Client: Which surface does this binder cover? The target is an archaeal rRNA small subunit methyltransferase F RNA-binding PUA-like domain-containing protein, possibly just one domain.

Target: MKIEILNKAKKKKIIQNLEEFGIKKIPELLVRTGRERIRAYSGSLSTEEIYDLWRILPIEGVGLYVAKDAINKKIGKQETRISLDGLHTWKDQITQKIITLTEEQEEEWFKGKNIELTDEQQKENFEGFVIIKSSDKKDFIGTGKIGDIGKTIYAFLPKERRRKSQTI

Starting minibinder, 74 residues: QIEMDNNIKLKVNEETLKKAAKRLEGKSSSITIRFYKILIDALDAQIENASPAEKEILERRKKKVEEYMEEASQ

Structure prediction before any mutation:
Amino acid sequence: MKIEILNKAKKKKIIQNLEEFGIKKIPELLVRTGRERIRAYSGSLSTEEIYDLWRILPIEGVGLYVAKDAINKKIGKQETRISLDGLHTWKDQITQKIITLTEEQEEEWFKGKNIELTDEQQKENFEGFVIIKSSDKKDFIGTGKIGDIGKTIYAFLPKERRRKSQTI
Amino acid sequence: QIEMDNNIKLKVNEETLKKAAKRLEGKSSSITIRFYKILIDALDAQIENASPAEKEILERRKKKVEEYMEEASQ
């Protein structure tokens, strides 16, 4: 696997893309793995030590997967989506573009279904990625994307996080 | 017990261990010990999920890394 530890300029670009959610400071080293995945490394190894280890051993991952950073080819714009681990890592900074689900919406979310927004939720006029908050307001539970002219949240809940036995 | 830093994910086999030992020749004792501790943590994760036959092989590799680490501390 190919890795790149982001320099100051590239890290600043990621922070700029995440400012819409309230994230202003990322103390971790950011590591790009492959084309789109951003990982956050908070351990004690230096940049040089990480590259040395990578050259010695086939590293499967460096840091927690915190964001997907890709160009949306349809509109030619950079889009940065926070992963579930990214939401947990930066939860104290996330204060914007949050949609709290109702209990009924949350049930559908964990089935992996897209969410139909209420009129009140639509008043925020969010576009692009949004942060999804549990109905009890305690936890961030994922990231979604606004679609259908502001009426729908498209879900990105990984299959391993979906409830498999929904009737029991 | 504490969530050991899961920031580095890797798998250890005989070839990668040989490369690690060679690459660590001439490094300071502290760096060498630190890298071997990372290899031990990776091996422990592999052992946790391994079949009984695989566990025997992995435990032998772990013991070898521990020997390398002891040598580096002298």

Consultant: It covers a hydrophobic patch formed by the target's Y41, L45, L53, I56, L57 and V62, with acidic E49, D52 and E60 at the rim. A binder strand pairs with the target's backbone around E60 to G63, and two binder helices lie over the patch. All structures and outcomes here are computed predictions, untested by experiment.

Client: What does D5->G + T16->N do to the binder?

Consultant: It is predicted to be helpful and becomes the parent sequence. In the binder's loop, D5 only grazes the target, whereas G5 makes backbone hydrogen bonds with target S42, perhaps because glycine bends more freely. In the first helix, N16 keeps threonine's contact with target P58 but loses L57. Neither mutation can be credited alone.

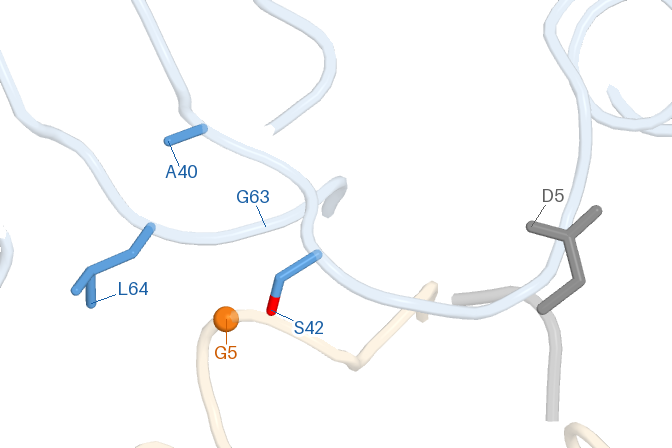
D5->G near target A40, S42, G63 and L64, with the old binder overlaid on the new pose, the old side chain gray, the new orange and target residues blue. Dashes in these pictures mark polar contacts in a single prediction; the text follows the consensus of the predictions, so the two can differ.

Client: And L24->T + L39->E?

Consultant: The calculation disfavors it. T24 settles against target I56, but in the binder's second helix, E39 gives up leucine's contact with target L57. A carboxylate probably suits that greasy spot poorly.

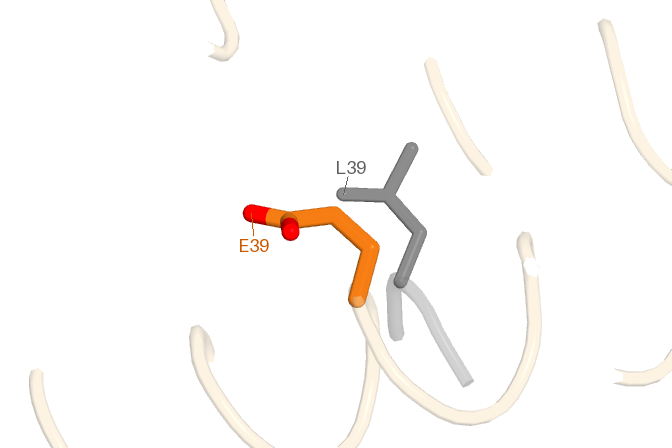
L39->E, with the old binder overlaid on the new pose and no target residue near enough to draw.

Client: What about N13->T + R34->F?

Consultant: A predicted gain, and the new parent sequence. Binder position 13 has no lasting target contact either way. R34 by now only brushes target E49, while F34 rests against L45 and E49. The ring plausibly extends the hydrophobic cover, though it is not tested alone.

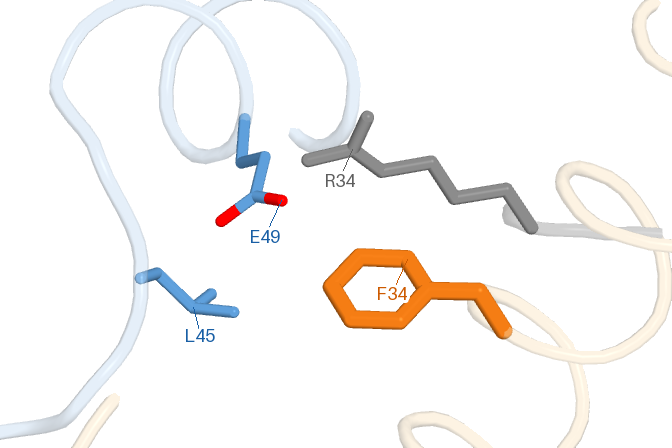
R34->F beside target L45 and E49.

Client: How does N6->Q + K9->Y fare?

Consultant: It is a large predicted loss. Binder Q6 lacks N6's hydrogen bond to target S42, and neighboring G5 loses its bonds there too. On the binder strand, Y9 keeps the backbone pairing with target E60 and G61, but its packing shifts from E60 toward G63. The loosened loop may contribute.

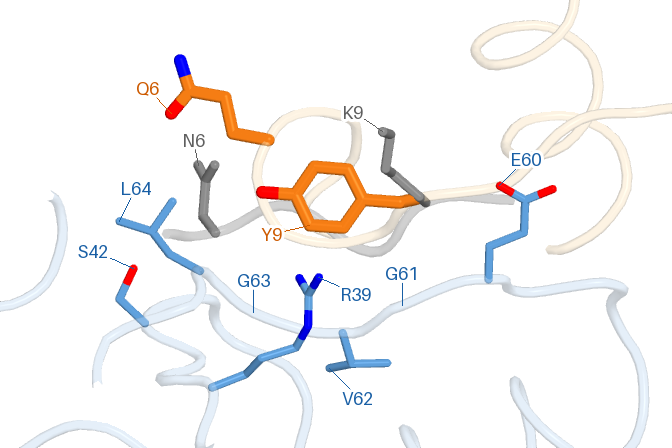
N6->Q + K9->Y among target R39, S42 and E60 through L64.

Client: Next, I8->F + N16->Q?

Consultant: Strongly disfavored, with no reliable placement of the binder. In the parent sequence, the strand's I8 nestles among target Y41, L45, I50, L53, I59 and V62, and N16 touches L57 and P58. Phenylalanine may be too bulky for that pocket.

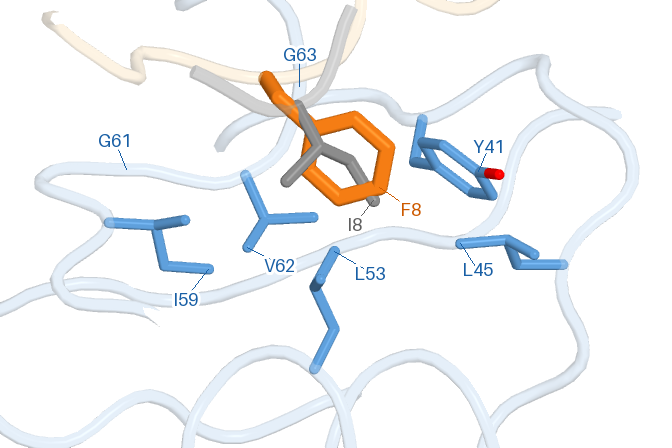
I8->F with target Y41, L45, L53, I59 and V62.

Client: What happens with K9->Y + F35->Y?

Consultant: This mutant is predicted to be harmful. Binder Y9 keeps lysine's contacts with target E60 and G61, but has no positive charge to complement the glutamate. Y35, in the second helix, adds a hydrogen bond to target D52 yet loses L53, and binder F34 slips off L45. Either mutation could be responsible.

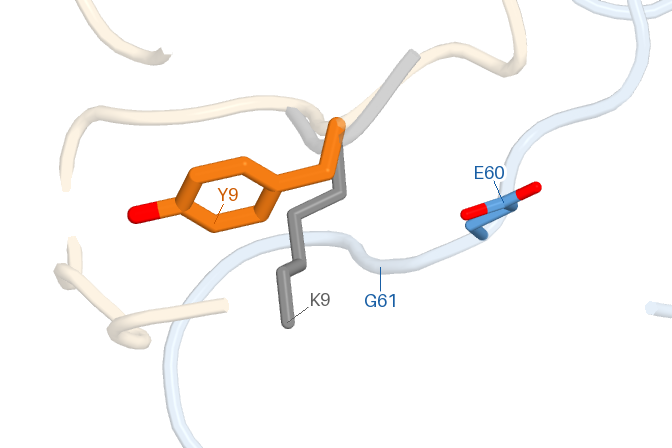
K9->Y beside target E60 and G61.

Client: And I8->V + A20->S + L39->F?

Consultant: The predicted loss is large, and the model cannot dock the binder convincingly. Valine may underfill I8's pocket. Serine adds polarity where binder A20 skims target I56 and L57, and phenylalanine adds bulk where L39 meets L57.

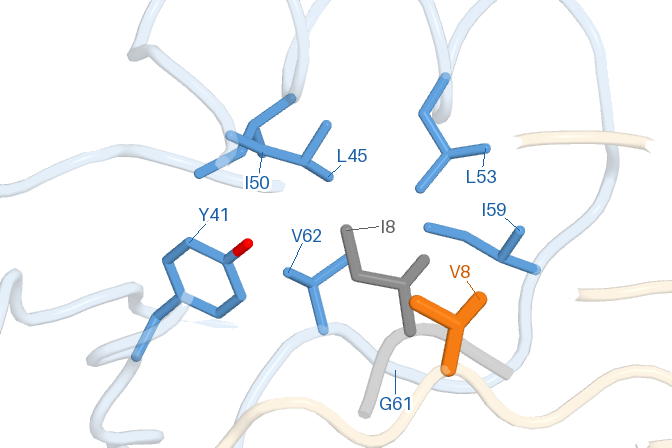
I8->V with target Y41, L45, I50, L53, I59 and V62.

Client: How about I8->V + A20->K + K27->F?

Consultant: It too is heavily disfavored, leaving the binding mode uncertain. Binder K27 has no stable contact to lose, while K20 would bring a long, charged chain toward target I56 and L57. V8 recurs, but both mutants also alter A20, so the cause stays open.

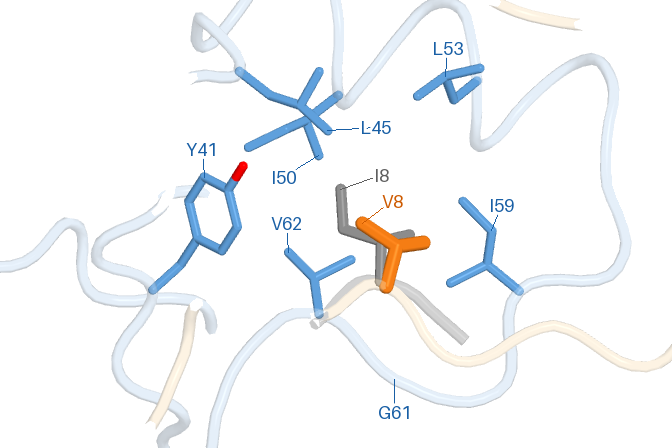
I8->V amid target Y41, L45, I50, L53, I59 and V62.

Client: What of N6->Q + K27->R + L39->I?

Consultant: The calculation favors it, making it the parent sequence. Binder I39 keeps the contact with target L57, R27 finds no steady partner here, and Q6 loses the S42 bond and merely grazes Y41. Elsewhere, binder K11 gains a backbone bond with target P58 and A20 meets L57, while other contacts fade. The contacts do not clearly explain the gain, but Q6 is evidently tolerable.

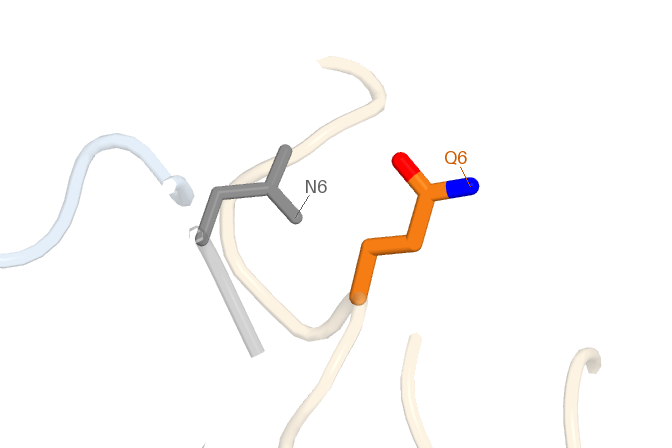
N6->Q, with the old binder overlaid on the new pose and no target residue within drawing range.

Client: Then E3->L + N16->R?

Consultant: A predicted loss. Binder position 3 stays out of contact. R16 keeps target P58, reaches L57 and forms a salt bridge with E60, but binder K11 loses its backbone bond to P58. The new ion pair may not repay disturbing the end of the strand.

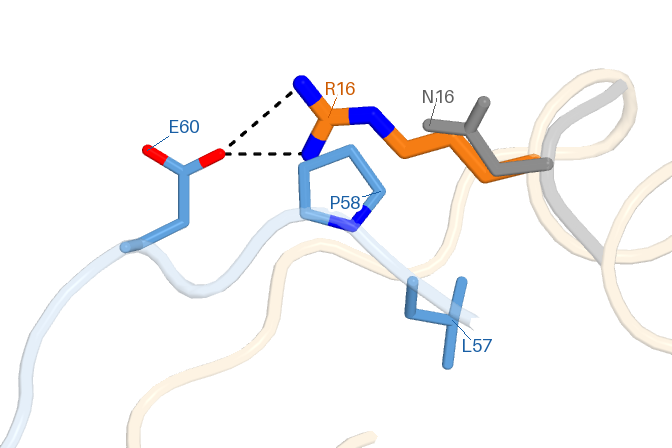
N16->R with target L57, P58 and E60.

Client: And M4->P + F35->Y?

Consultant: This pair is predicted to be helpful and joins the parent sequence. Binder M4 only skims the target, whereas P4 rests on target L64 and may stiffen the loop. Y35 hydrogen-bonds to target D52, this time keeping L53 as well as I56. Tyrosine seems suited to a boundary between hydrophobic and acidic surface, which casts suspicion on Y9 in the earlier pairing.

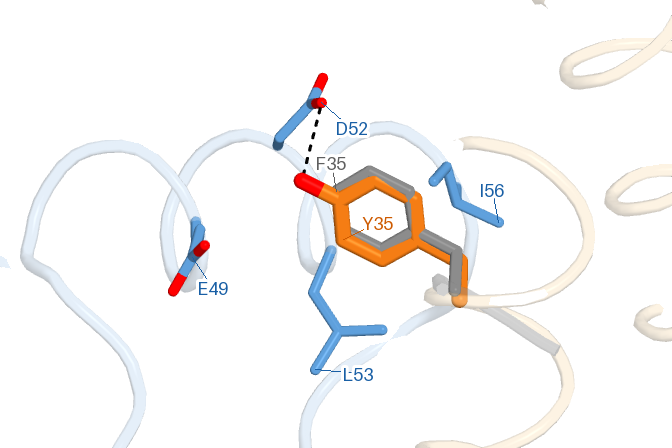
F35->Y with target E49, D52, L53 and I56.

Client: What does I8->K + N16->L + R23->I give?

Consultant: A large predicted loss, without a trustworthy complex. K8 would bury a charge in the target's hydrophobic pocket. Binder I23 cannot make arginine's side-chain hydrogen bond to the backbone of target I56, and L16 replaces the asparagine touching P58. Burying the lysine is a likely cause, though not isolated.

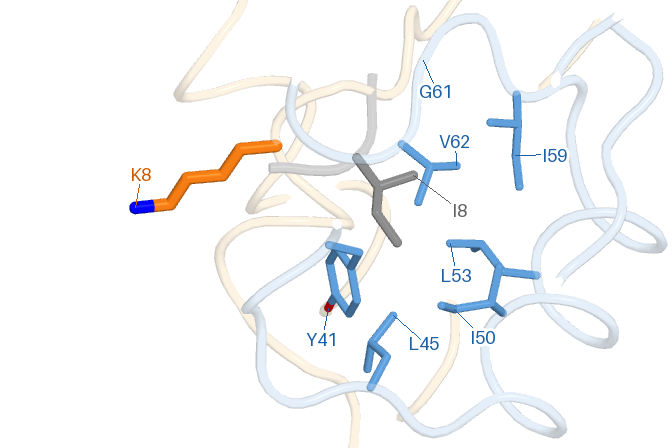
I8->K overlaid on the parent sequence's pose, with target Y41, L45, I50, L53, I59 and V62.

Client: How does G5->R + K11->I compare?

Consultant: It is disfavored. Binder R5 loses glycine's backbone bonds to target S42, and P4 leaves L64, although Q6 finds new hydrogen bonds to Y41 and S44. I11 keeps the P58 backbone bond and adds packing there, but removes a positive charge beside E60. The loop may need glycine's flexibility.

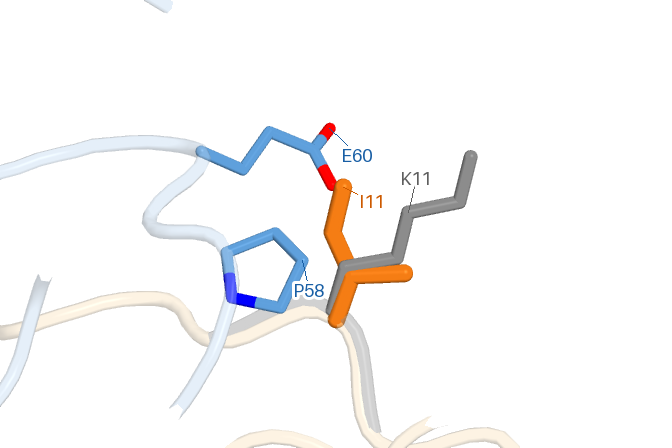
K11->I beside target P58 and E60.

Client: And I38->Q + L43->I?

Consultant: Predicted to be harmless, with no clear gain, so the parent sequence stays. Binder Q38 touches target L45 and L53 as isoleucine does, presumably through its methylene groups. Binder position 43 has no lasting target contact with either residue.

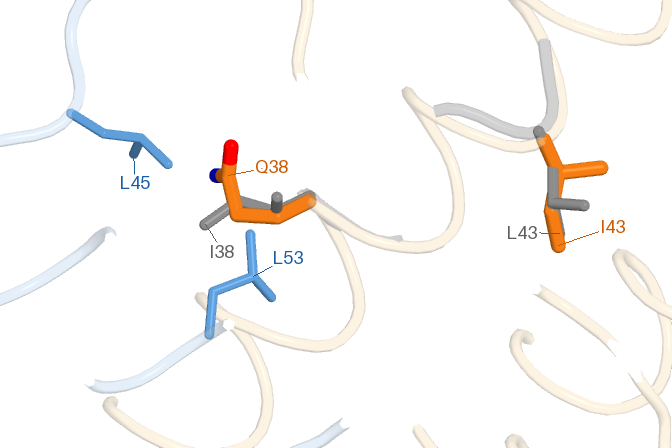
I38->Q + L43->I, with target L45 and L53.

Client: What about Q6->N + I39->M?

Consultant: The calculation goes against it. Binder Q6 now lies against target S42 and G43, which the shorter N6 only brushes, and G5 loses some hydrogen bonding to S42. M39 still meets target L57, but binder A20 no longer does. Both regions appear to fit less closely.

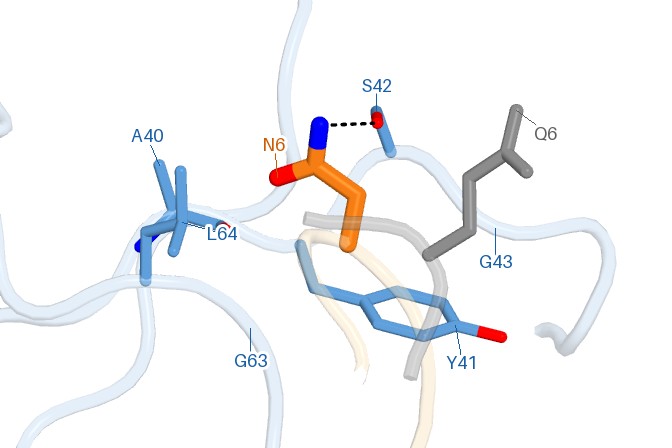
Q6->N near target A40 through G43, G63 and L64.

Client: How does K9->R + A20->V come out?

Consultant: As a large predicted loss. Binder R9 retains the pairing with target E60 and G61, and V20 touches I56 and L57 as alanine does. Binder R27 loses the salt bridge to target D52 that it makes in the parent sequence. Valine may crowd the helix, but the contacts hardly explain the size of the drop.

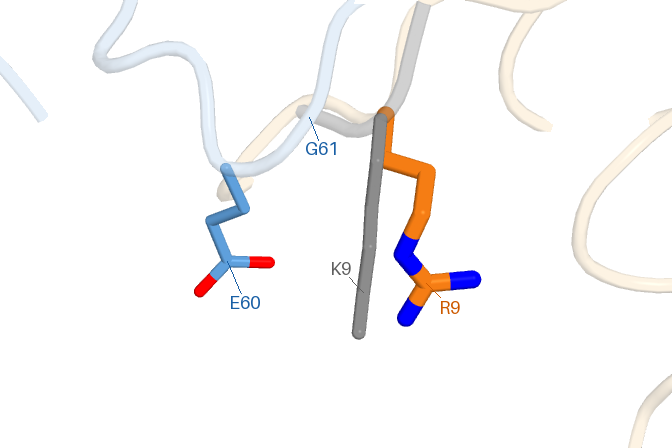
K9->R beside target E60 and G61.

Client: And K11->N + A20->I?

Consultant: Strongly disfavored. Binder N11 keeps the backbone bond to target P58 and adds a hydrogen bond to E60, while I20 still meets I56 and L57. The contacts offer little explanation. Every mutant that enlarges A20 fares much worse, suggesting tight space there, though each carries other mutations.

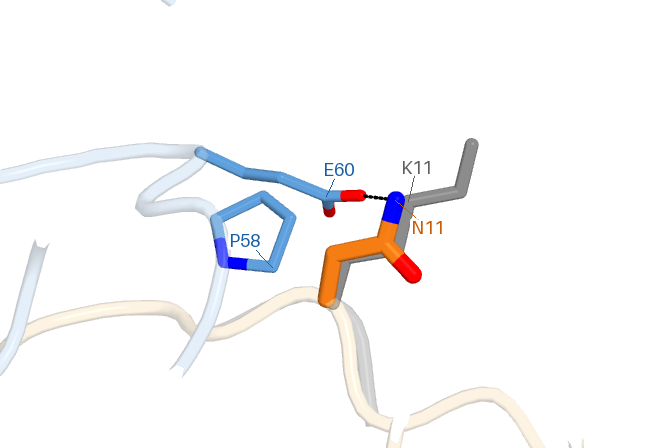
K11->N beside target P58 and E60.

Client: Which design is best overall?

Consultant: The parent sequence carrying M4->P + D5->G + N6->Q + N13->T + T16->N + K27->R + R34->F + F35->Y + L39->I. It is a large predicted gain over the start, with a confidently modelled interface.

Final binder: QIEPGQNIKLKVTEENLKKAAKRLEGRSSSITIFYYKIIIDALDAQIENASPAEKEILERRKKKVEEYMEEASQ

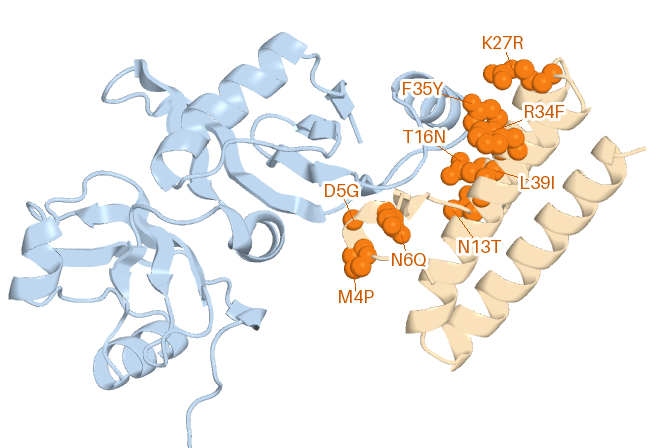
The whole final complex, with the target pale blue, the binder pale orange and side chains that differ from the start as orange spheres.

Client: So what does this target want from a binder?

Consultant: The predictions favor a strand paired with the target's backbone from P58 to G63, with binder I8 filling the hydrophobic pocket and K9 and K11 beside target E60. Ahead of it, they favor binder P4, G5 and Q6 lying along target L64, S42 and G43.

On the binder's helices, they favor a small A20 and an aliphatic I39 against target L57, N16 at P58, and R23 at I56. Aromatic F34 and Y35 cover the patch's acidic edge, where binder Y35 and R27 engage target D52. Binder position 38 accepts isoleucine or glutamine.

They disfavor mutants that resize or charge binder position 8, enlarge 20, replace G5 or K9, or put an acid at 39. Since the mutations come in groups, these single-position preferences remain inferences, and an added salt bridge or hydrogen bond does not guarantee a predicted gain.